# Mutating an antibody Fv against a Paramecium HSF-type domain

The starting design is an antibody Fv that sits across helices and loops of its target, an HSF-type DNA-binding domain-containing protein from Paramecium. Nothing here has been assayed: structures and binding effects are all model predictions.

Target: MENGHSIPVFLTKLYTIVQGNQEQEILRFDESGRILVLADQERLQQYLLPEYFGHKNLPSFLRQLNMYGFKKRHNNGLLEFKHKYFRRDGKIIFESNQEKK

Starting design: VH: EVQLVESGGGLVQPGGSLRLSCAASGFSVDEGFMHWVRQSPGKGLEWVARISVEADLTRYADSVKGRFTISADTSKNTAYLQMNSLRAEDTAIYYCSRGKDTDIWTEAYWGQGTLVTVSS VL: DIQMTQSPILLSASVGDRVTITCRASQDIYYMLAWYQQRTNGSPRLLIYSATNLESGVPSRFSGSRSGTDFTLTISSLQPEDIADYYCQQNLRVPFTFGAGTKVEIK

Modelled complex:
């Protein structure tokens, strides 16, 4: 077993942000646990991006989501992102991302 | 090649002030995070402060809030730690450190350290 | 504050031994954990970032793993140059706390 192989830092930070209770008003999983909901772009740019990524560049963050295979859609006036392996349970993200290398 | 060189340490009396400098080369201080971390025999390694110039963000350990100020001068590519109201427990080797570009909050690069001694 | 409990404080082993150092976080820090090596009179050196990722230039005998809030640094075959102090650090939230350290020495 074991591989200790890279889990992309972007994904570990993203998962951590989404699981944090304080950030549910900004970025969260939907009730299914399979869709990432960007509920507040302004506060993402002003508070979460600085704290976790050291910048305020929303376009760069969105570009990274696309680079990691998140599919964007609009729903109920909000941007939503779906990734085959990025889910609330977290286990699938880490196991499947190793395969994409 | 990334290099960090701290300076400004020395002996100071309690209540005194010092300013530490961290001259950086091989990267720009206006990108990512810079940190100050101190090490003492009694407390081991202790994170002190961090700055992101790009994000206009500073954060401090509770033990130094209100007494220390982290800053950067991008034209000199240098970070600073202004230390006021120094106490004996601030005695330590002070390191500046920098995150790796792919992991901007993990201290991948460290300077050699500068000793601050607070004693009457 | 998140406390990092590191063990053992002192580890004596022979060259060639497999050695294991652990850190336990007082709350979930996910993968926001780094391991550092510090030789006598030296500065800390990053070994492992994001709990499991080997830093460039670090020998492959070093590895990191996570089980919940328990984190492990493993040296698969101890070498003389691995004699140092080892520290973990959580990087989830301020203050970014370190473990107390593990001194590794030759028996």

H: and L: mark the heavy and light chains, each numbered sequentially. Unprefixed residues belong to the target.

CDR-H1 and CDR-H2 cover the stretch from Pro50 to His55, where H:Arg50 and H:Arg59 form salt bridges with Glu51. The light chain lies along the helix bearing Val9, Thr12, Lys13 and Thr16, and reaches Phe94. Each mutant is made from the reference, the best design so far, and compared with it.

## H:Asp101Glu

Problem: H:Asp101, in CDR-H3, has no steady target contact. Does H:Asp101Glu improve or worsen predicted binding?

Solution: Neither; it looks neutral. Glutamate keeps the charge and, although longer, also finds no partner.

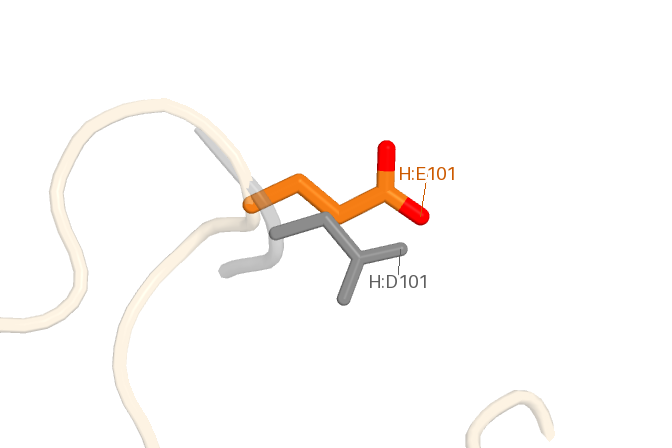
H:Asp101Glu, with the old side chain gray and the new one orange; target residues, blue in these close-ups, are too distant to appear. Throughout, dashed lines are the polar contacts of just the one model drawn; the text follows the consensus of the predictions, so the two can differ.

## H:Thr102Ser

Problem: H:Thr102 only grazes Val9. Would dropping H:Thr102Ser from the panel mean missing a better binder?

Solution: No, predicted binding is about the same. Serine brushes Phe53, and L:Met32 loses Thr16. Threonine's methyl group seems dispensable.

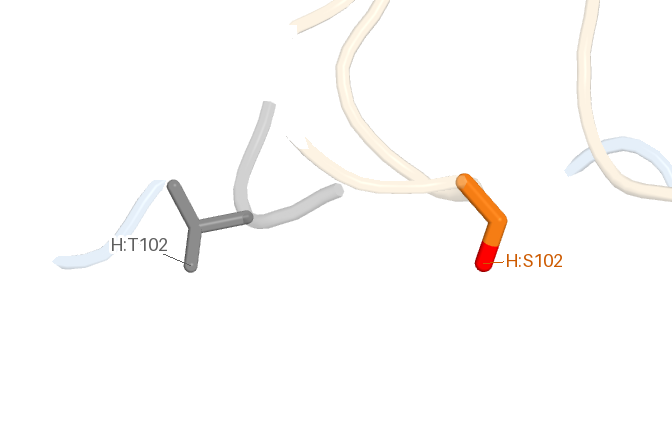
H:Thr102Ser, old binder overlaid on the new pose, with no target residue in range.

## L:Tyr31Lys

Problem: L:Tyr31, in CDR-L1, rests against Thr12 and Phe94. Is binding better after L:Tyr31Lys, or not?

Solution: It is predicted to be far worse, with no reliable pose. A flexible, charged chain probably cannot replace a flat ring beside Phe94.

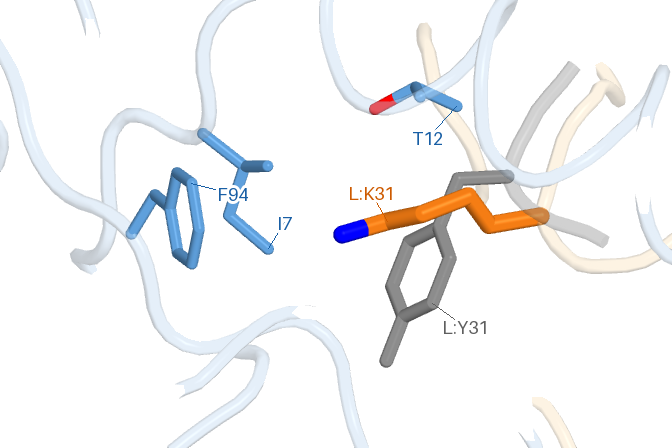
L:Tyr31Lys beside Ile7, Thr12 and Phe94.

## H:Lys100Arg

Problem: H:Lys100 makes no lasting target contact. Does H:Lys100Arg help or hurt?

Solution: Neither, in the model. Arginine preserves the positive charge and likewise leaves the target alone.

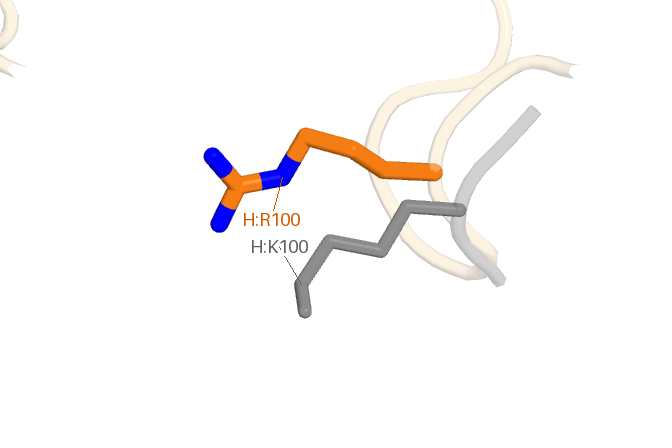
H:Lys100Arg, with no target residue close enough to draw.

## H:Asp103Lys and L:Met32Asp

Problem: H:Asp103 brushes Val9, while L:Met32 lies against Thr12, Lys13 and Thr16. Is H:Asp103Lys with L:Met32Asp worth keeping?

Solution: No; predicted binding falls sharply, and the pose becomes uncertain. Burying aspartate against the helix could be costly, as could reversing the charge at H:103. The pair cannot separate these explanations.

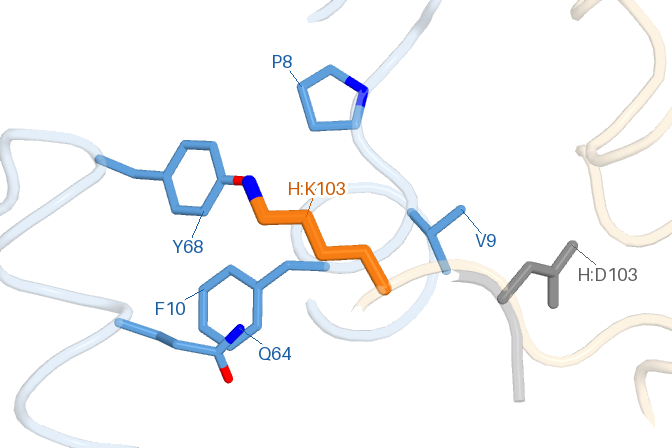
H:Asp103Lys, overlaid on the earlier pose, near Pro8, Val9, Phe10, Gln64 and Tyr68.

## L:Thr52Ser

Problem: L:Thr52, in CDR-L2, lightly touches His5 and Ile7. Is binding better after L:Thr52Ser?

Solution: Not better; the prediction is essentially unchanged. Serine holds no steady contact, suggesting those touches contribute little.

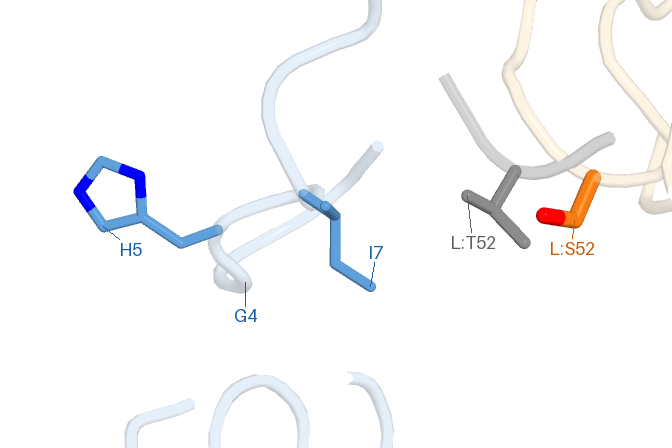
L:Thr52Ser near Gly4, His5 and Ile7.

## H:Asp103Gln

Problem: H:Asp103Gln removes the charge from a residue that just reaches Val9. Does it improve or worsen binding?

Solution: Neither; it is predicted to be neutral. Glutamine hydrogen-bonds to Gln64 and, through its backbone, to Lys13. These bonds may merely replace bonds to water.

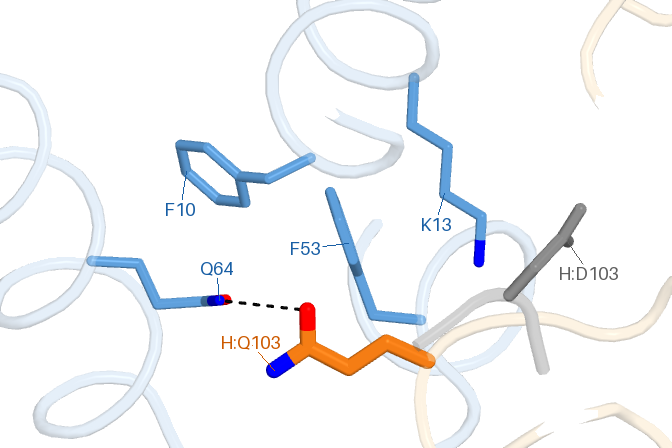
H:Asp103Gln, old binder overlaid on the new pose, with Phe10, Lys13, Phe53 and Gln64.

## H:Ser52Tyr and L:Met32Ile

Problem: H:Ser52 hydrogen-bonds to the Gly54 backbone, and L:Met32 covers Thr12, Lys13 and Thr16. Would discarding H:Ser52Tyr with L:Met32Ile lose a better binder?

Solution: No; expected binding declines steeply, and no convincing pose emerges. Tyrosine may crowd the target loop, or branched isoleucine may fit the helix poorly. Either or both could be responsible.

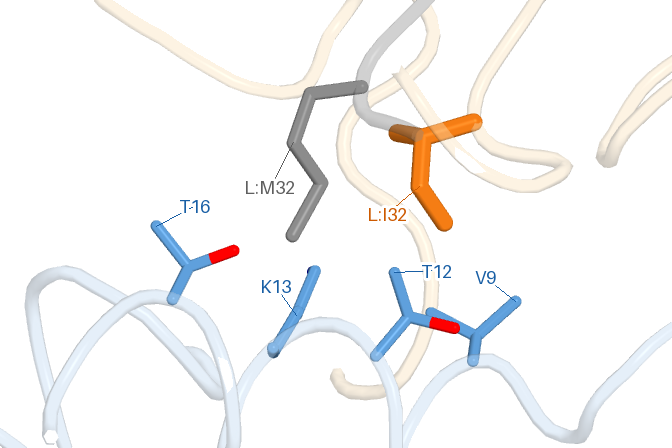
L:Met32Ile beside Val9, Thr12, Lys13 and Thr16.

## H:Ala55Asp

Problem: H:Ala55 nestles against Pro50, Gly54 and His55. Is binding better after H:Ala55Asp, or not?

Solution: Much worse, the model predicts, and the Fv cannot be placed reliably. This snug spot probably lacks both room and water for a carboxylate.

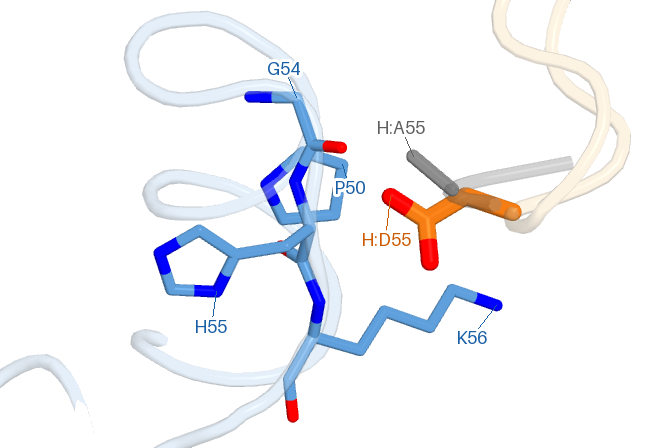
H:Ala55Asp, overlaid on the earlier pose, with Pro50, Gly54, His55 and Lys56.

## H:Ser52Gln

Problem: H:Ser52Gln lengthens the side chain that bonds to the Gly54 backbone. Does it improve or worsen binding?

Solution: It greatly worsens predicted binding, leaving no dependable pose. Glutamine can hydrogen-bond, but is probably too long for this gap. Excess bulk would also fit the earlier tyrosine result.

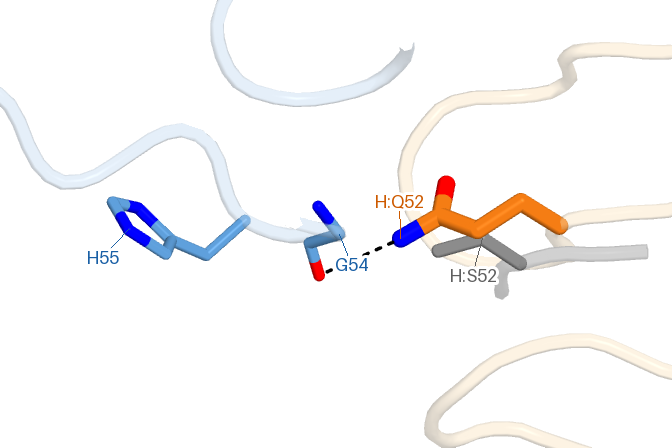
H:Ser52Gln beside Gly54 and His55.

## H:Phe33Leu

Problem: H:Phe33, in CDR-H1, lies against Gly54. Would setting H:Phe33Leu aside mean missing a better binder?

Solution: No; computed binding drops heavily, and the pose is unresolved. Glycine leaves its backbone exposed, and a flat ring probably covers that better than branched leucine.

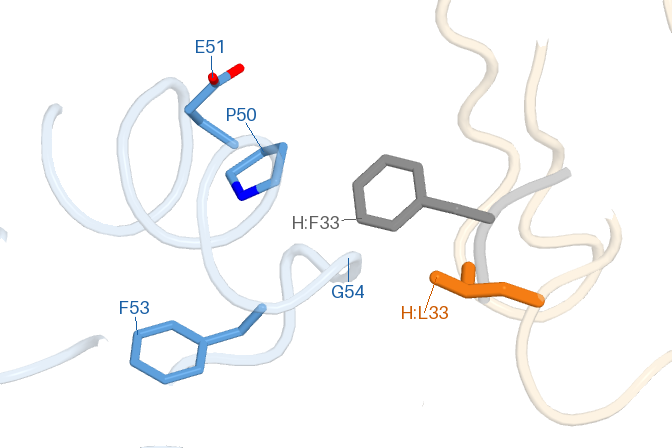
H:Phe33Leu near Pro50, Glu51, Phe53 and Gly54.

## H:Phe33Trp

Problem: H:Phe33Trp enlarges the ring over Gly54. Is binding better afterwards, or not?

Solution: Not better; it is predicted to be worse. Tryptophan keeps Gly54 and adds Tyr52 and Phe53, while L:Met32 loses Thr16. That loss also occurs in the neutral H:Thr102Ser mutant, so contacts explain little. Perhaps the larger ring strains the fit.

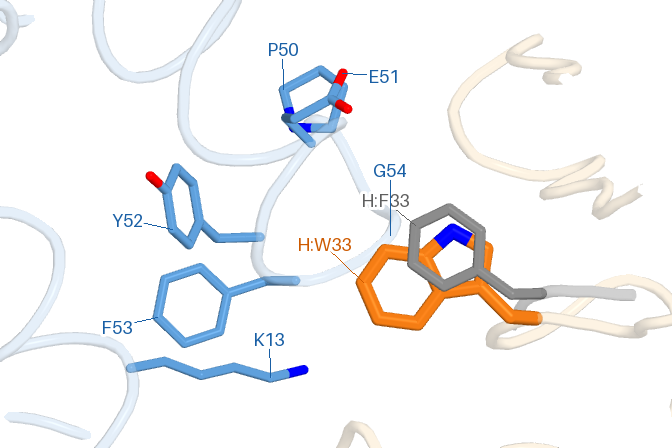
H:Phe33Trp with Lys13, Pro50, Glu51, Tyr52, Phe53 and Gly54.

## H:Thr102Ser and L:Leu92Val

Problem: H:Thr102 grazes Val9, and L:Leu92, in CDR-L3, presses on Thr16. Does H:Thr102Ser with L:Leu92Val improve or worsen binding?

Solution: It improves predicted binding, and this mutant becomes the reference. Serine skims Phe53, valine only brushes Thr16, and L:Tyr31 gains Tyr15. Since H:Thr102Ser alone is neutral, the smaller valine may be letting the light chain settle, although the two mutations could cooperate.

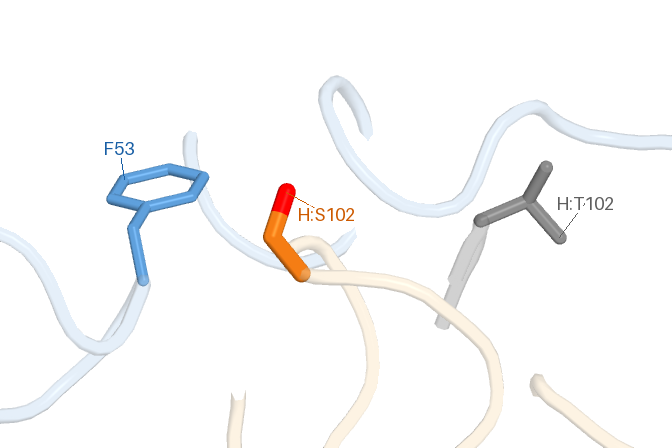
H:Thr102Ser, old binder overlaid on the new pose, near Phe53.

## H:Trp105Ile

Problem: H:Trp105 leans on Lys13 in the starting design but only grazes Phe53 in the reference. Would dropping H:Trp105Ile mean missing a better binder?

Solution: Yes, keep it; it is expected to bind better and becomes the reference. Isoleucine packs against Lys13, L:Val92 settles onto Thr16, and L:Tyr30 hydrogen-bonds to the Gln19 backbone. A compact hydrophobic group may suit lysine's hydrocarbon stem while letting neighbors approach.

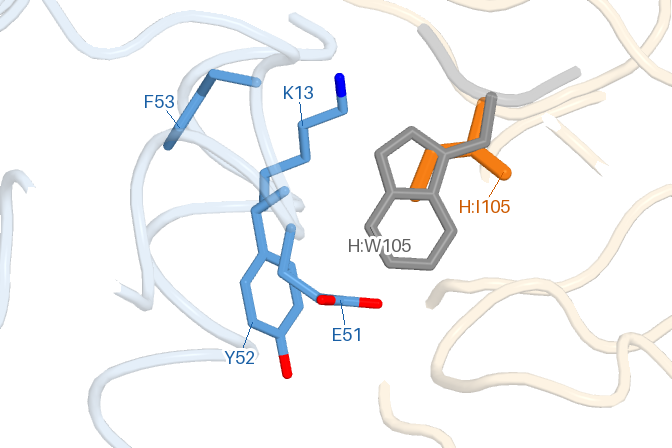
H:Trp105Ile with Lys13, Glu51, Tyr52 and Phe53.

## H:Arg59Lys and L:Asn53Leu

Problem: H:Arg59 forms a salt bridge with Glu51; L:Asn53 touches Ser6 and hydrogen-bonds to the Ile7 backbone. Is binding better after H:Arg59Lys with L:Asn53Leu?

Solution: No, it is predicted to be worse, so the reference stands. Lysine has no steady contact, and leucine turns to Phe94. H:Arg50 also loses its salt bridge, H:Ile105 loses Lys13, and L:Met32 loses Thr12. The missing polar anchors plausibly explain the decline, but neither mutation is isolated.

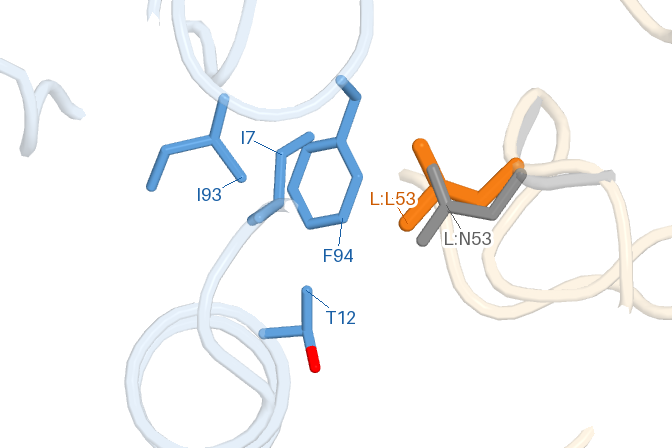
L:Asn53Leu, old binder overlaid on the new pose, with Ile7, Thr12, Ile93 and Phe94.

## H:Gly99Leu

Problem: H:Gly99, at the start of CDR-H3, has no steady target contact. Does H:Gly99Leu improve or worsen binding?

Solution: It improves computed binding and becomes the reference. Leucine makes no steady contact either, but the pose shifts. H:Phe33 gains Tyr52, H:Asp103 meets Pro8, and the H:Asp101 backbone hydrogen-bonds to Lys13, which H:Ile105 releases. The effect is presumably indirect, perhaps through stiffening or reshaping the loop.

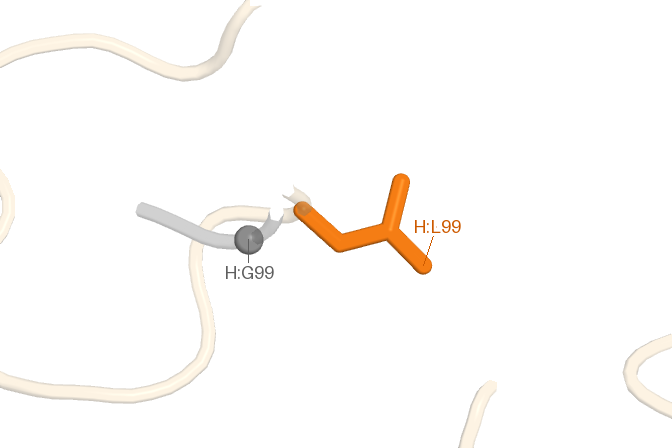
H:Gly99Leu, with no target residue near enough to show.

## The resulting design

The best design carries H:Gly99Leu, H:Thr102Ser, H:Trp105Ile and L:Leu92Val. It is predicted to bind far better than the start, with a confidently modelled interface.

Final design: VH: EVQLVESGGGLVQPGGSLRLSCAASGFSVDEGFMHWVRQSPGKGLEWVARISVEADLTRYADSVKGRFTISADTSKNTAYLQMNSLRAEDTAIYYCSRLKDSDIITEAYWGQGTLVTVSS VL: DIQMTQSPILLSASVGDRVTITCRASQDIYYMLAWYQQRTNGSPRLLIYSATNLESGVPSRFSGSRSGTDFTLTISSLQPEDIADYYCQQNVRVPFTFGAGTKVEIK

Here H:Asp103 hydrogen-bonds to Tyr68 and the backbones of Val9 and Phe10. L:Thr52, L:Ser65 and L:Arg66 all reach Gln98.

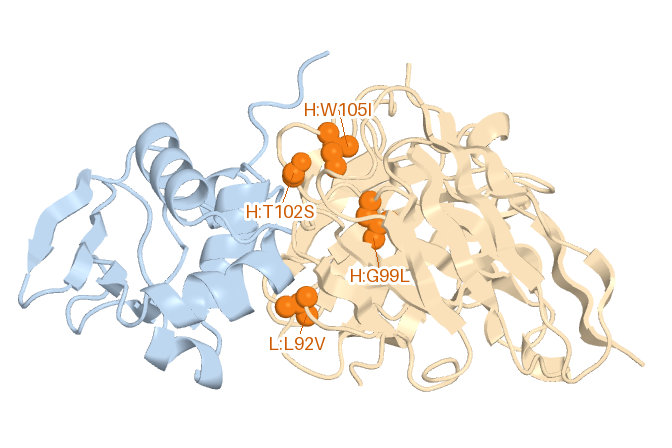
The final complex, target pale blue and binder pale orange, with mutated side chains as orange spheres.

## What this target wants

Around Gly54, the predictions favor a close fit: phenylalanine at H:33, a short hydrogen-bonding serine at H:52 and a small, uncharged alanine at H:55. They disfavor leucine or tryptophan at H:33, longer side chains at H:52 and aspartate at H:55.

On the light chain, they favor an aromatic L:Tyr31 against Phe94, rather than lysine. Flexible, nonpolar L:Met32 on the helix, the H:Arg50 and H:Arg59 salt bridges to Glu51, and the L:Asn53 backbone contact also look worth preserving, though the evidence comes only from paired mutations.

The predicted gains lie in CDR-H3 and CDR-L3: compact hydrophobic residues at H:105 and L:92, the latter alongside H:Ser102, and leucine at H:99. Conservative swaps at loosely engaged positions change little on their own, and extra contacts do not guarantee stronger predicted binding.